Researcher: The target is gamma-glutamylcyclotransferase from an unclassified Streptomyces.

Target sequence: MIEGPADDERPFFVYGTLRPGAYNHDRFLAGRIGTEADAVLHGAVLHDGPGYPYVVPAEEGRVVGTLLTPASGSYGELFGLLDRLELPVGYERVAMDVVRTGDGARVSAWVFLAAPDAPLGAVIESGDWFSRP

Starting binder: MIKVREVKLKDGKILYLRVEKDPEDPNYVFAFFFKSEEDVDKPGEALIYMLLFLKSGEPLGVLKVEKDVDDDELMEIAIEKFKEIEEQQ

A model of the two together, with the target as the first chain:
């Protein structure tokens, strides 16, 4: 069991309600975030859910999201907060590489994927929660 | 042992509130709202609103299944009922 933050304080790739412009980010997270950068997770598919989305690994596909780096000194608090917010409702945290859009960099990030019993809805073909029908 | 509260909203709607501290760190408190009392054991299936907050009362995040809820009202109710439960312990 990994206790607390991973080495180098790995950033978080978020693709739903935690993205800048979404409710949880703007109301609750923004003061805990140092940087935000557009990014894409390849090899994954975005699904609708019961008011918040899920991501599932796939051979092809892409998911649009944001890399969040915690504000200085906030990593441990943010890590614990996100686990508590996400894990009870069918997410599991894994480390995955994402591509930061502005410079093409490959960044290892925490991603909350659908757990095996997650209540998956329909595929969101755009891969972008903000561009869903 | 009572962990569930029936609560009435301003519009008269009745919801069922389950409040519990995180057993690994009791400074974190979860509040789960359901439409029916029989659903309170099924947060992955029947949840309509979840609030995560510190026991001090500071809200940390929400998950909403139903869009037509008053966030401020639900947050106030959850924190108030948590404090009542704590004072009666």
């Amino acid at each position: 069991m990994i206790e607390g933050p991973a080495d180098d304080e790995r950033p978080f790739f978020v693709y739903g309600t935690l993205r800048p412009g979404a409710y949880n980010h703007d109301r609750f997270l923004a003061g805990r975030i140092g940087t935000e950068a557009d990014a894409v997770l390849h090899g994954a598919v975005l699904h609708d859910g019961p008011g918040y989305p899920y991501v599932v690994p796939a051979e092809e596909g892409r998911v649009v999201g944001t890399l969040l780096t915690p504000a200085s000194g906030s990593y441990g608090e943010l890590f614990g907060l996100l686990d508590r917010l996400e894990l009870p409702v069918g997410y599991e945290r894994v480390a995955m590489d994402v591509v930061r859009t502005g410079d093409g960099a490959r960044v290892s990030a925490w991603v909350f994927l659908a757990a095996p019993d997650a209540p998956l809805g329909a595929v969101i073909e755009s891969g972008d929660w903000f561009s869903r029908p | 042992m009572i962990k569930v509260r029936e609560v009435k909203l301003k519009d008269g709607k009745i919801l069922y509130l389950r409040v519990e501290k995180d057993p690994e760190d009791p400074n974190y408190v979860f509040a789960f709202f359901f439409k029916s009392e029989e659903d309170v054991d099924k947060p992955g299936e029947a949840l309509i609103y979840m609030l995560l907050f510190l026991k001090s009362g500071e809200p940390l995040g929400v998950l909403k299944v139903e869009k037509d809820v008053d966030d401020d009202e639900l947050m106030e109710i959850a924190i108030e009922k948590f404090k009542e439960i704590e004072e009666q312990q």

Modeller: Every structure and binding effect discussed here is computed, not measured.

Researcher: What does p.Asp22Glu, in a binder loop, do in the first trial?

Modeller: It is predicted to destabilize the complex. Glutamate keeps the salt bridge to target Arg84, and binder Lys64 gains contact with target Tyr23. However, binder Pro59, Leu60 and Val62 lose their packing against target Phe28, Leu81 and Tyr23, respectively. The longer side chain may nudge the binder out of register.

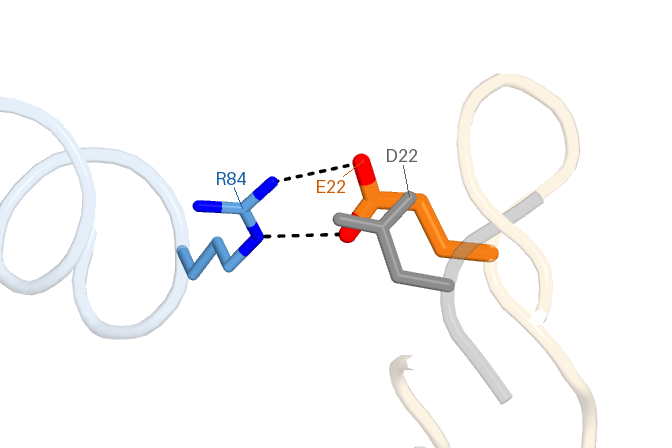
The p.Asp22Glu site, with the old side chain gray, the new one orange and target Arg84 blue. Each close-up shows one of several predicted models, with close polar atoms joined by dashes; the text counts only contacts that most of the models share.

Researcher: And p.Met50Lys, on strand 4?

Modeller: It comes out far behind in the prediction. Methionine rests against target Leu85, whereas the lysine variant has no reliable docked arrangement. Burying a charge against leucine is probably costly.

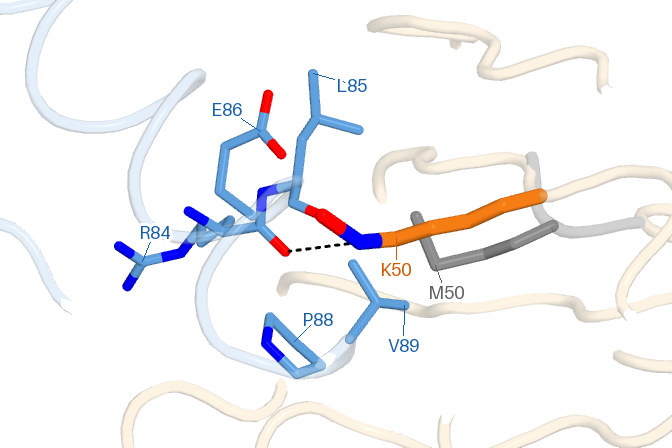
Mutation p.Met50Lys with target Arg84, Leu85, Glu86, Pro88 and Val89.

Researcher: Back in the loop, how does p.Asp22Tyr fare?

Modeller: It is expected to hurt badly, and the binder's placement becomes uncertain. Neutral, bulky tyrosine cannot reproduce the salt bridge to target Arg84. Together with the glutamate result, this suggests that both charge and short reach matter.

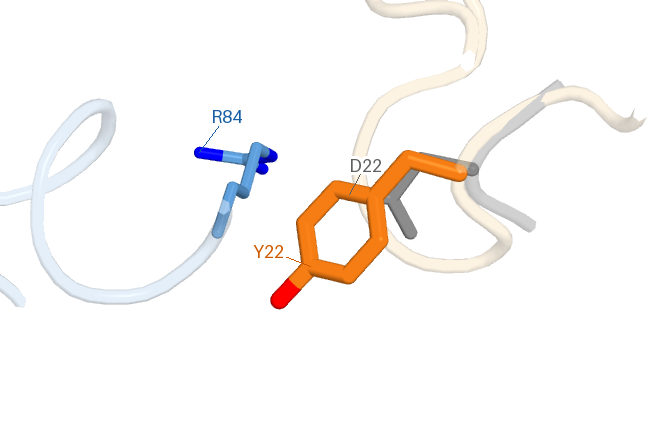
The p.Asp22Tyr variant overlaid on the parent's pose, with target Arg84.

Researcher: What about p.Val62Pro, on strand 5?

Modeller: The modelled interface deteriorates sharply, leaving no dependable pose. Valine lies against target Tyr23 and Phe28, and its backbone hydrogen-bonds to target Asn24. Proline lacks an amide hydrogen and constrains the backbone, which could disrupt both that bond and the strand.

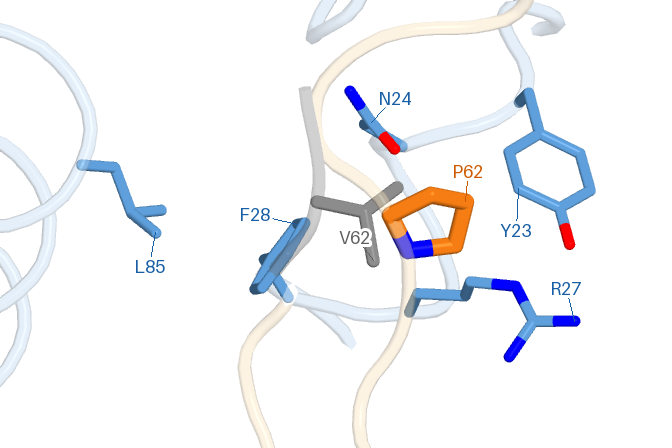
Mutation p.Val62Pro with target Tyr23, Asn24, Arg27, Phe28 and Leu85.

Researcher: On strand 3, what follows from p.Phe30Glu?

Modeller: It comes out behind in the prediction. The ring covers target Arg84 and Pro88, and with glutamate no clear binding mode emerges. Despite the nearby arginine, a carboxylate may be hard to accommodate where it must shed water.

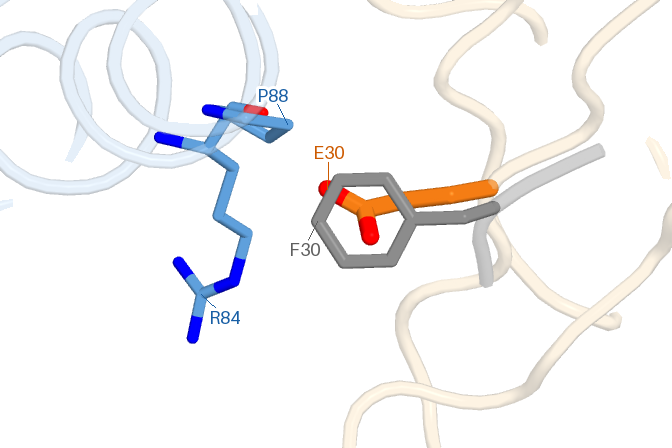
Mutation p.Phe30Glu with target Arg84 and Pro88.

Researcher: How does the loop mutation p.Gly44Ala compare?

Modeller: It is predicted to stabilize the complex, and this variant becomes the parent. Glycine only grazes target Pro119, while alanine packs against target Val89, and binder Val65 gains contact with target Tyr52. The methyl group plausibly adds hydrophobic surface and steadies the loop.

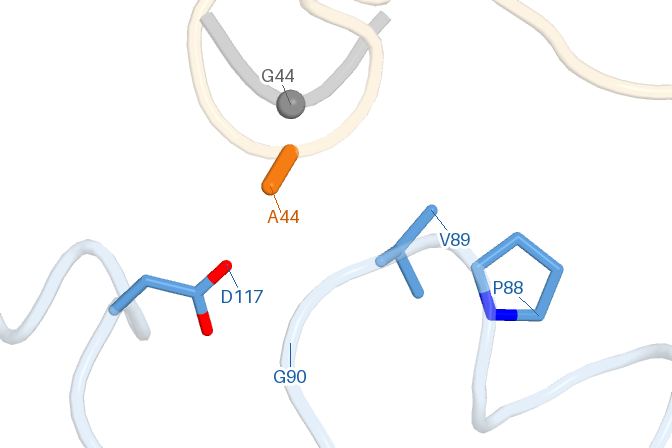
Mutation p.Gly44Ala with target Pro88, Val89, Gly90 and Asp117.

Researcher: What happens with p.Asp71Arg, in the binder's helix?

Modeller: It falls far behind the new parent in the prediction. Aspartate only brushes target Tyr23, yet the arginine variant cannot be placed with confidence. Repulsion from target Arg27, which pairs with neighbouring binder Asp72, is one possible cause.

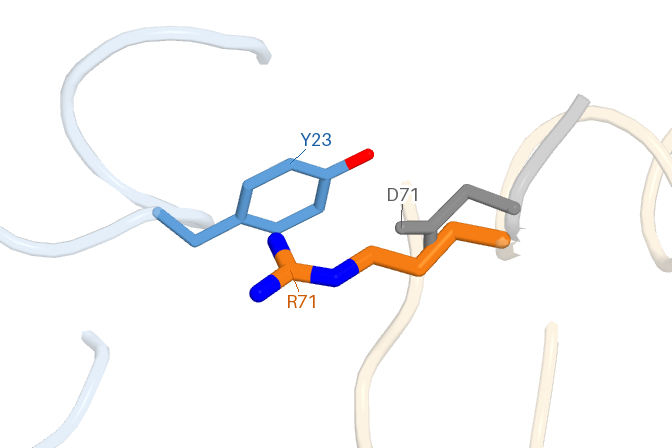
The p.Asp71Arg variant overlaid on the parent's pose, with target Tyr23.

Researcher: And p.Phe82Val, further along that helix?

Modeller: It is predicted to destabilize the complex severely, with no convincing pose. Phe82 has no lasting contact with the target, so contacts do not explain this. The large ring may support the binder's own fold.

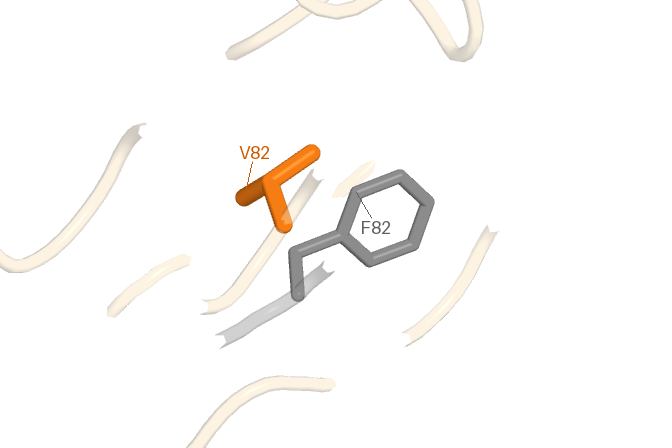
The p.Phe82Val site, with no target residue close enough to draw.

Researcher: Returning to strand 5, what does p.Val62Ala do?

Modeller: The prediction is essentially unchanged, and the parent keeps valine. Alanine preserves the packing with target Tyr23 and Phe28 and the backbone bond to Asn24. Target Leu85 meanwhile trades contact with binder Leu52 for binder Leu63. Set beside proline, this suggests that the backbone matters more here than side-chain bulk.

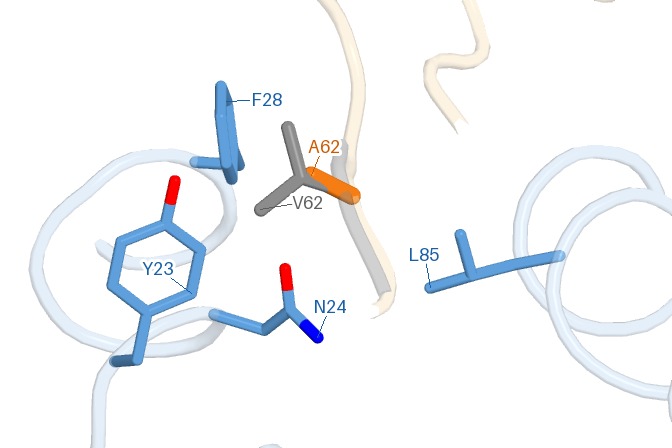
Mutation p.Val62Ala with target Tyr23, Asn24, Phe28 and Leu85.

Researcher: What about p.Leu60Asn, on the same strand?

Modeller: It is expected to hurt greatly. Leucine meets target Leu81, while the asparagine variant finds no well-defined position. A shorter, polar amide is probably a poor partner for that hydrophobic surface.

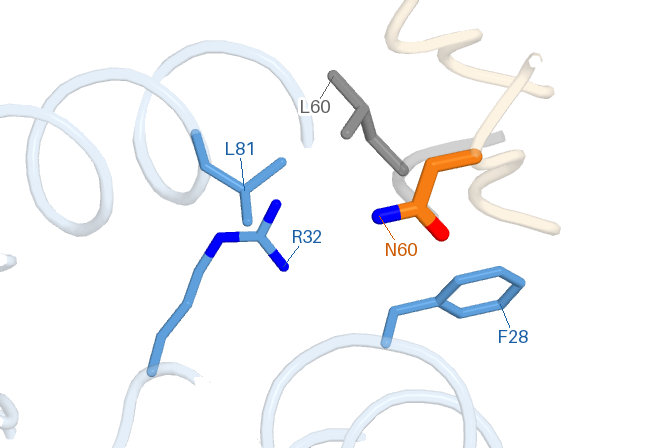
The p.Leu60Asn variant overlaid on the parent's pose, with target Phe28, Arg32 and Leu81.

Researcher: How does the trial of p.Leu52Phe, on strand 4, turn out?

Modeller: The modelled interface deteriorates markedly. Leucine fits against target Arg84 and Leu85, but with phenylalanine the docking is unresolved. Both side chains are hydrophobic, so the likely problem is the ring's size and shape against the target helix.

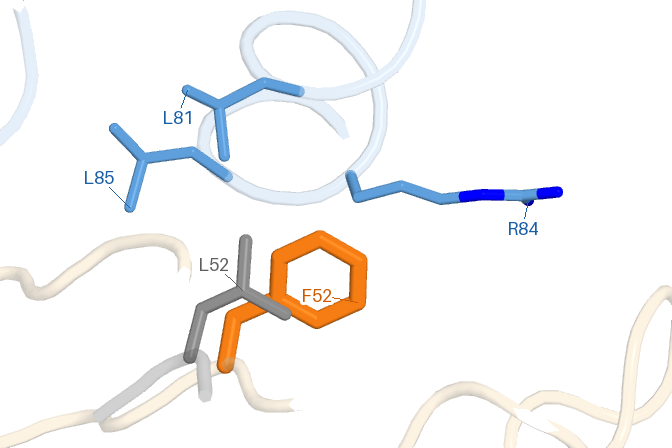
Mutation p.Leu52Phe with target Leu81, Arg84 and Leu85.

Researcher: And p.Pro43Leu, in the loop beside binder Ala44?

Modeller: The prediction puts it far behind, without a trustworthy pose. Proline only skims target Pro88 and Val89, which hardly accounts for so large an effect. Its rigidity may hold the loop in shape.

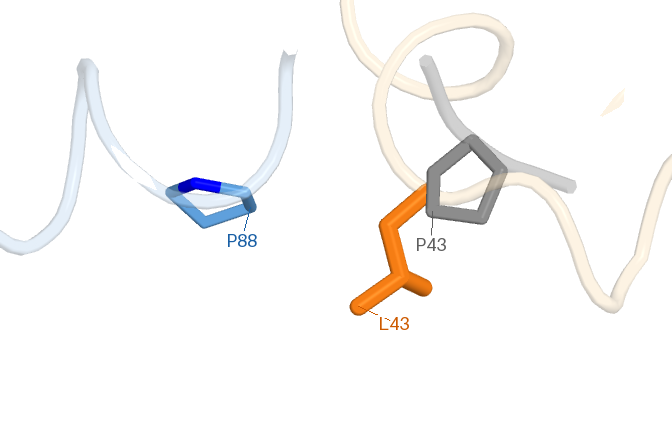
The p.Pro43Leu variant overlaid on the parent's pose, with target Pro88.

Researcher: What does the nearby loop mutation p.Leu47Gln do?

Modeller: It is predicted to destabilize the complex strongly. Leucine makes only glancing contact with target Tyr52 and Val89, yet glutamine leaves the binding mode in doubt. Perhaps a nonpolar side chain is needed to organize this loop, though the contacts cannot settle that.

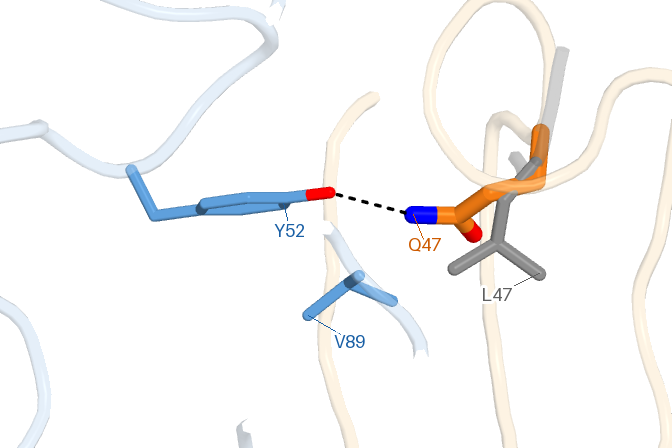
Mutation p.Leu47Gln with target Tyr52 and Val89.

Researcher: Back on strand 3, how does p.Phe30Gln fare?

Modeller: The modelled interface improves, and the mutation joins Ala44 in the parent. Ring packing against target Arg84 gives way to a hydrogen bond with that residue's backbone. Binder Asp22, Leu52 and Leu63 also gain packing with target Arg84, Leu81 and Leu85, respectively. Glutamine is about the size of glutamate but is neutral and can donate a hydrogen bond, which may explain their opposite outcomes.

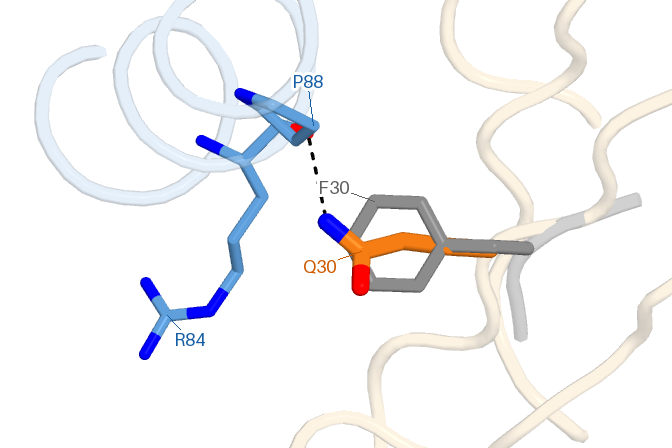
Mutation p.Phe30Gln with target Arg84 and Pro88.

Researcher: What follows from p.Leu63His, on strand 5?

Modeller: It comes out ahead in the prediction and is carried forward. Histidine retains leucine's contacts with target Tyr52, Leu85 and Val89, and adds hydrogen bonds to target Glu86 and the Leu85 backbone. Binder Asp71 also forms a salt bridge with target Arg27. The imidazole ring seems to suit a site that mixes nonpolar surface with polar partners.

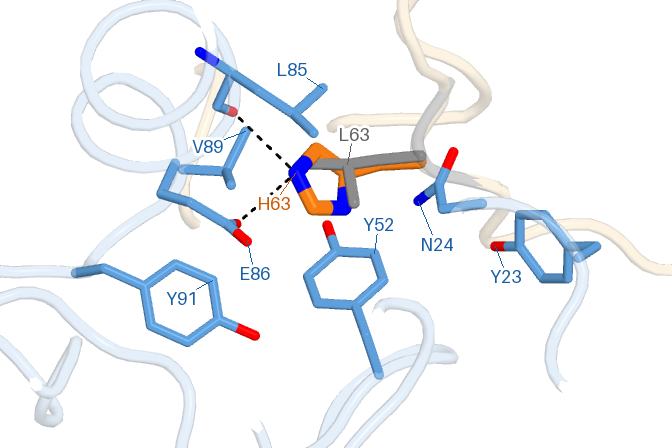
Mutation p.Leu63His with target residues including Tyr52, Leu85, Glu86 and Val89.

Researcher: And p.Asp25Arg, in a binder loop?

Modeller: It is expected to hurt substantially, so the parent stays. Aspartate lightly touches target Arg84, whereas arginine keeps no consistent target contact. The binder shifts, and its Met75 loses contact with target Arg27. Repulsion between the new arginine and target Arg84 could drive that movement.

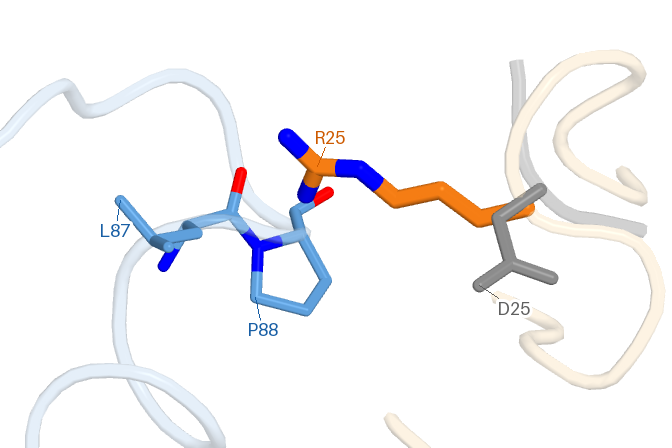
Mutation p.Asp25Arg, with the parent overlaid on the new pose and target Leu87 and Pro88 drawn.

Researcher: Which design is best overall?

Modeller: The one carrying p.Phe30Gln/p.Gly44Ala/p.Leu63His. It comes out far ahead of the start in the prediction, and its interface is modelled with confidence.

Its sequence is: MIKVREVKLKDGKILYLRVEKDPEDPNYVQAFFFKSEEDVDKPAEALIYMLLFLKSGEPLGVHKVEKDVDDDELMEIAIEKFKEIEEQQ

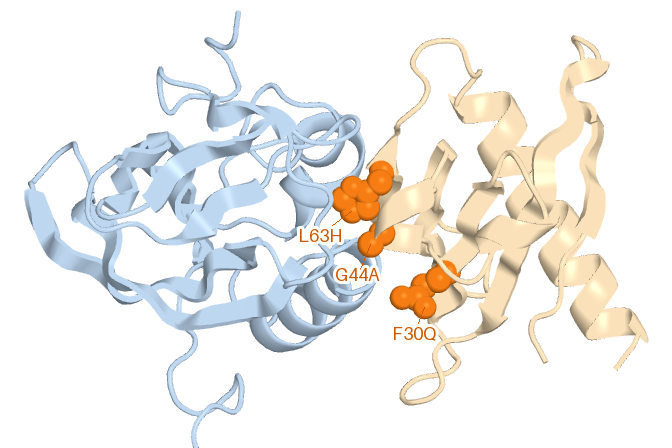
The whole final complex, with the target pale blue, the binder pale orange and side chains that differ from the start as orange spheres.

Researcher: What does this target want from a binder?

Modeller: The predictions favor a closely fitted hydrophobic centre. Binder Met50, Leu52 and Leu60 cover the target's Leu81 and Leu85 patch, while binder Pro59, Val62 and Met75 gather around target Phe28. Binder position 62 accepts valine or alanine, both of which keep the backbone bond to target Asn24, and alanine at 44 supplies a small nonpolar contact with target Val89.

Beside that centre, they favor side chains able to donate hydrogen bonds: glutamine at 30 for the backbone of target Arg84, and histidine at 63 for target Glu86 and the Leu85 backbone. The target's arginines are met by binder acids, Arg84 by Asp22, Arg32 by Glu58, and Arg27 by Asp71 and Asp72.

On the binder, the predictions argue against lysine at 50, glutamate at 30, asparagine at 60, extra bulk at 22 or 52, proline at 62, and arginine at 25 or 71. They also favor keeping Pro43, Leu47 and Phe82, which touch the target little or not at all but may hold the binding surface in shape.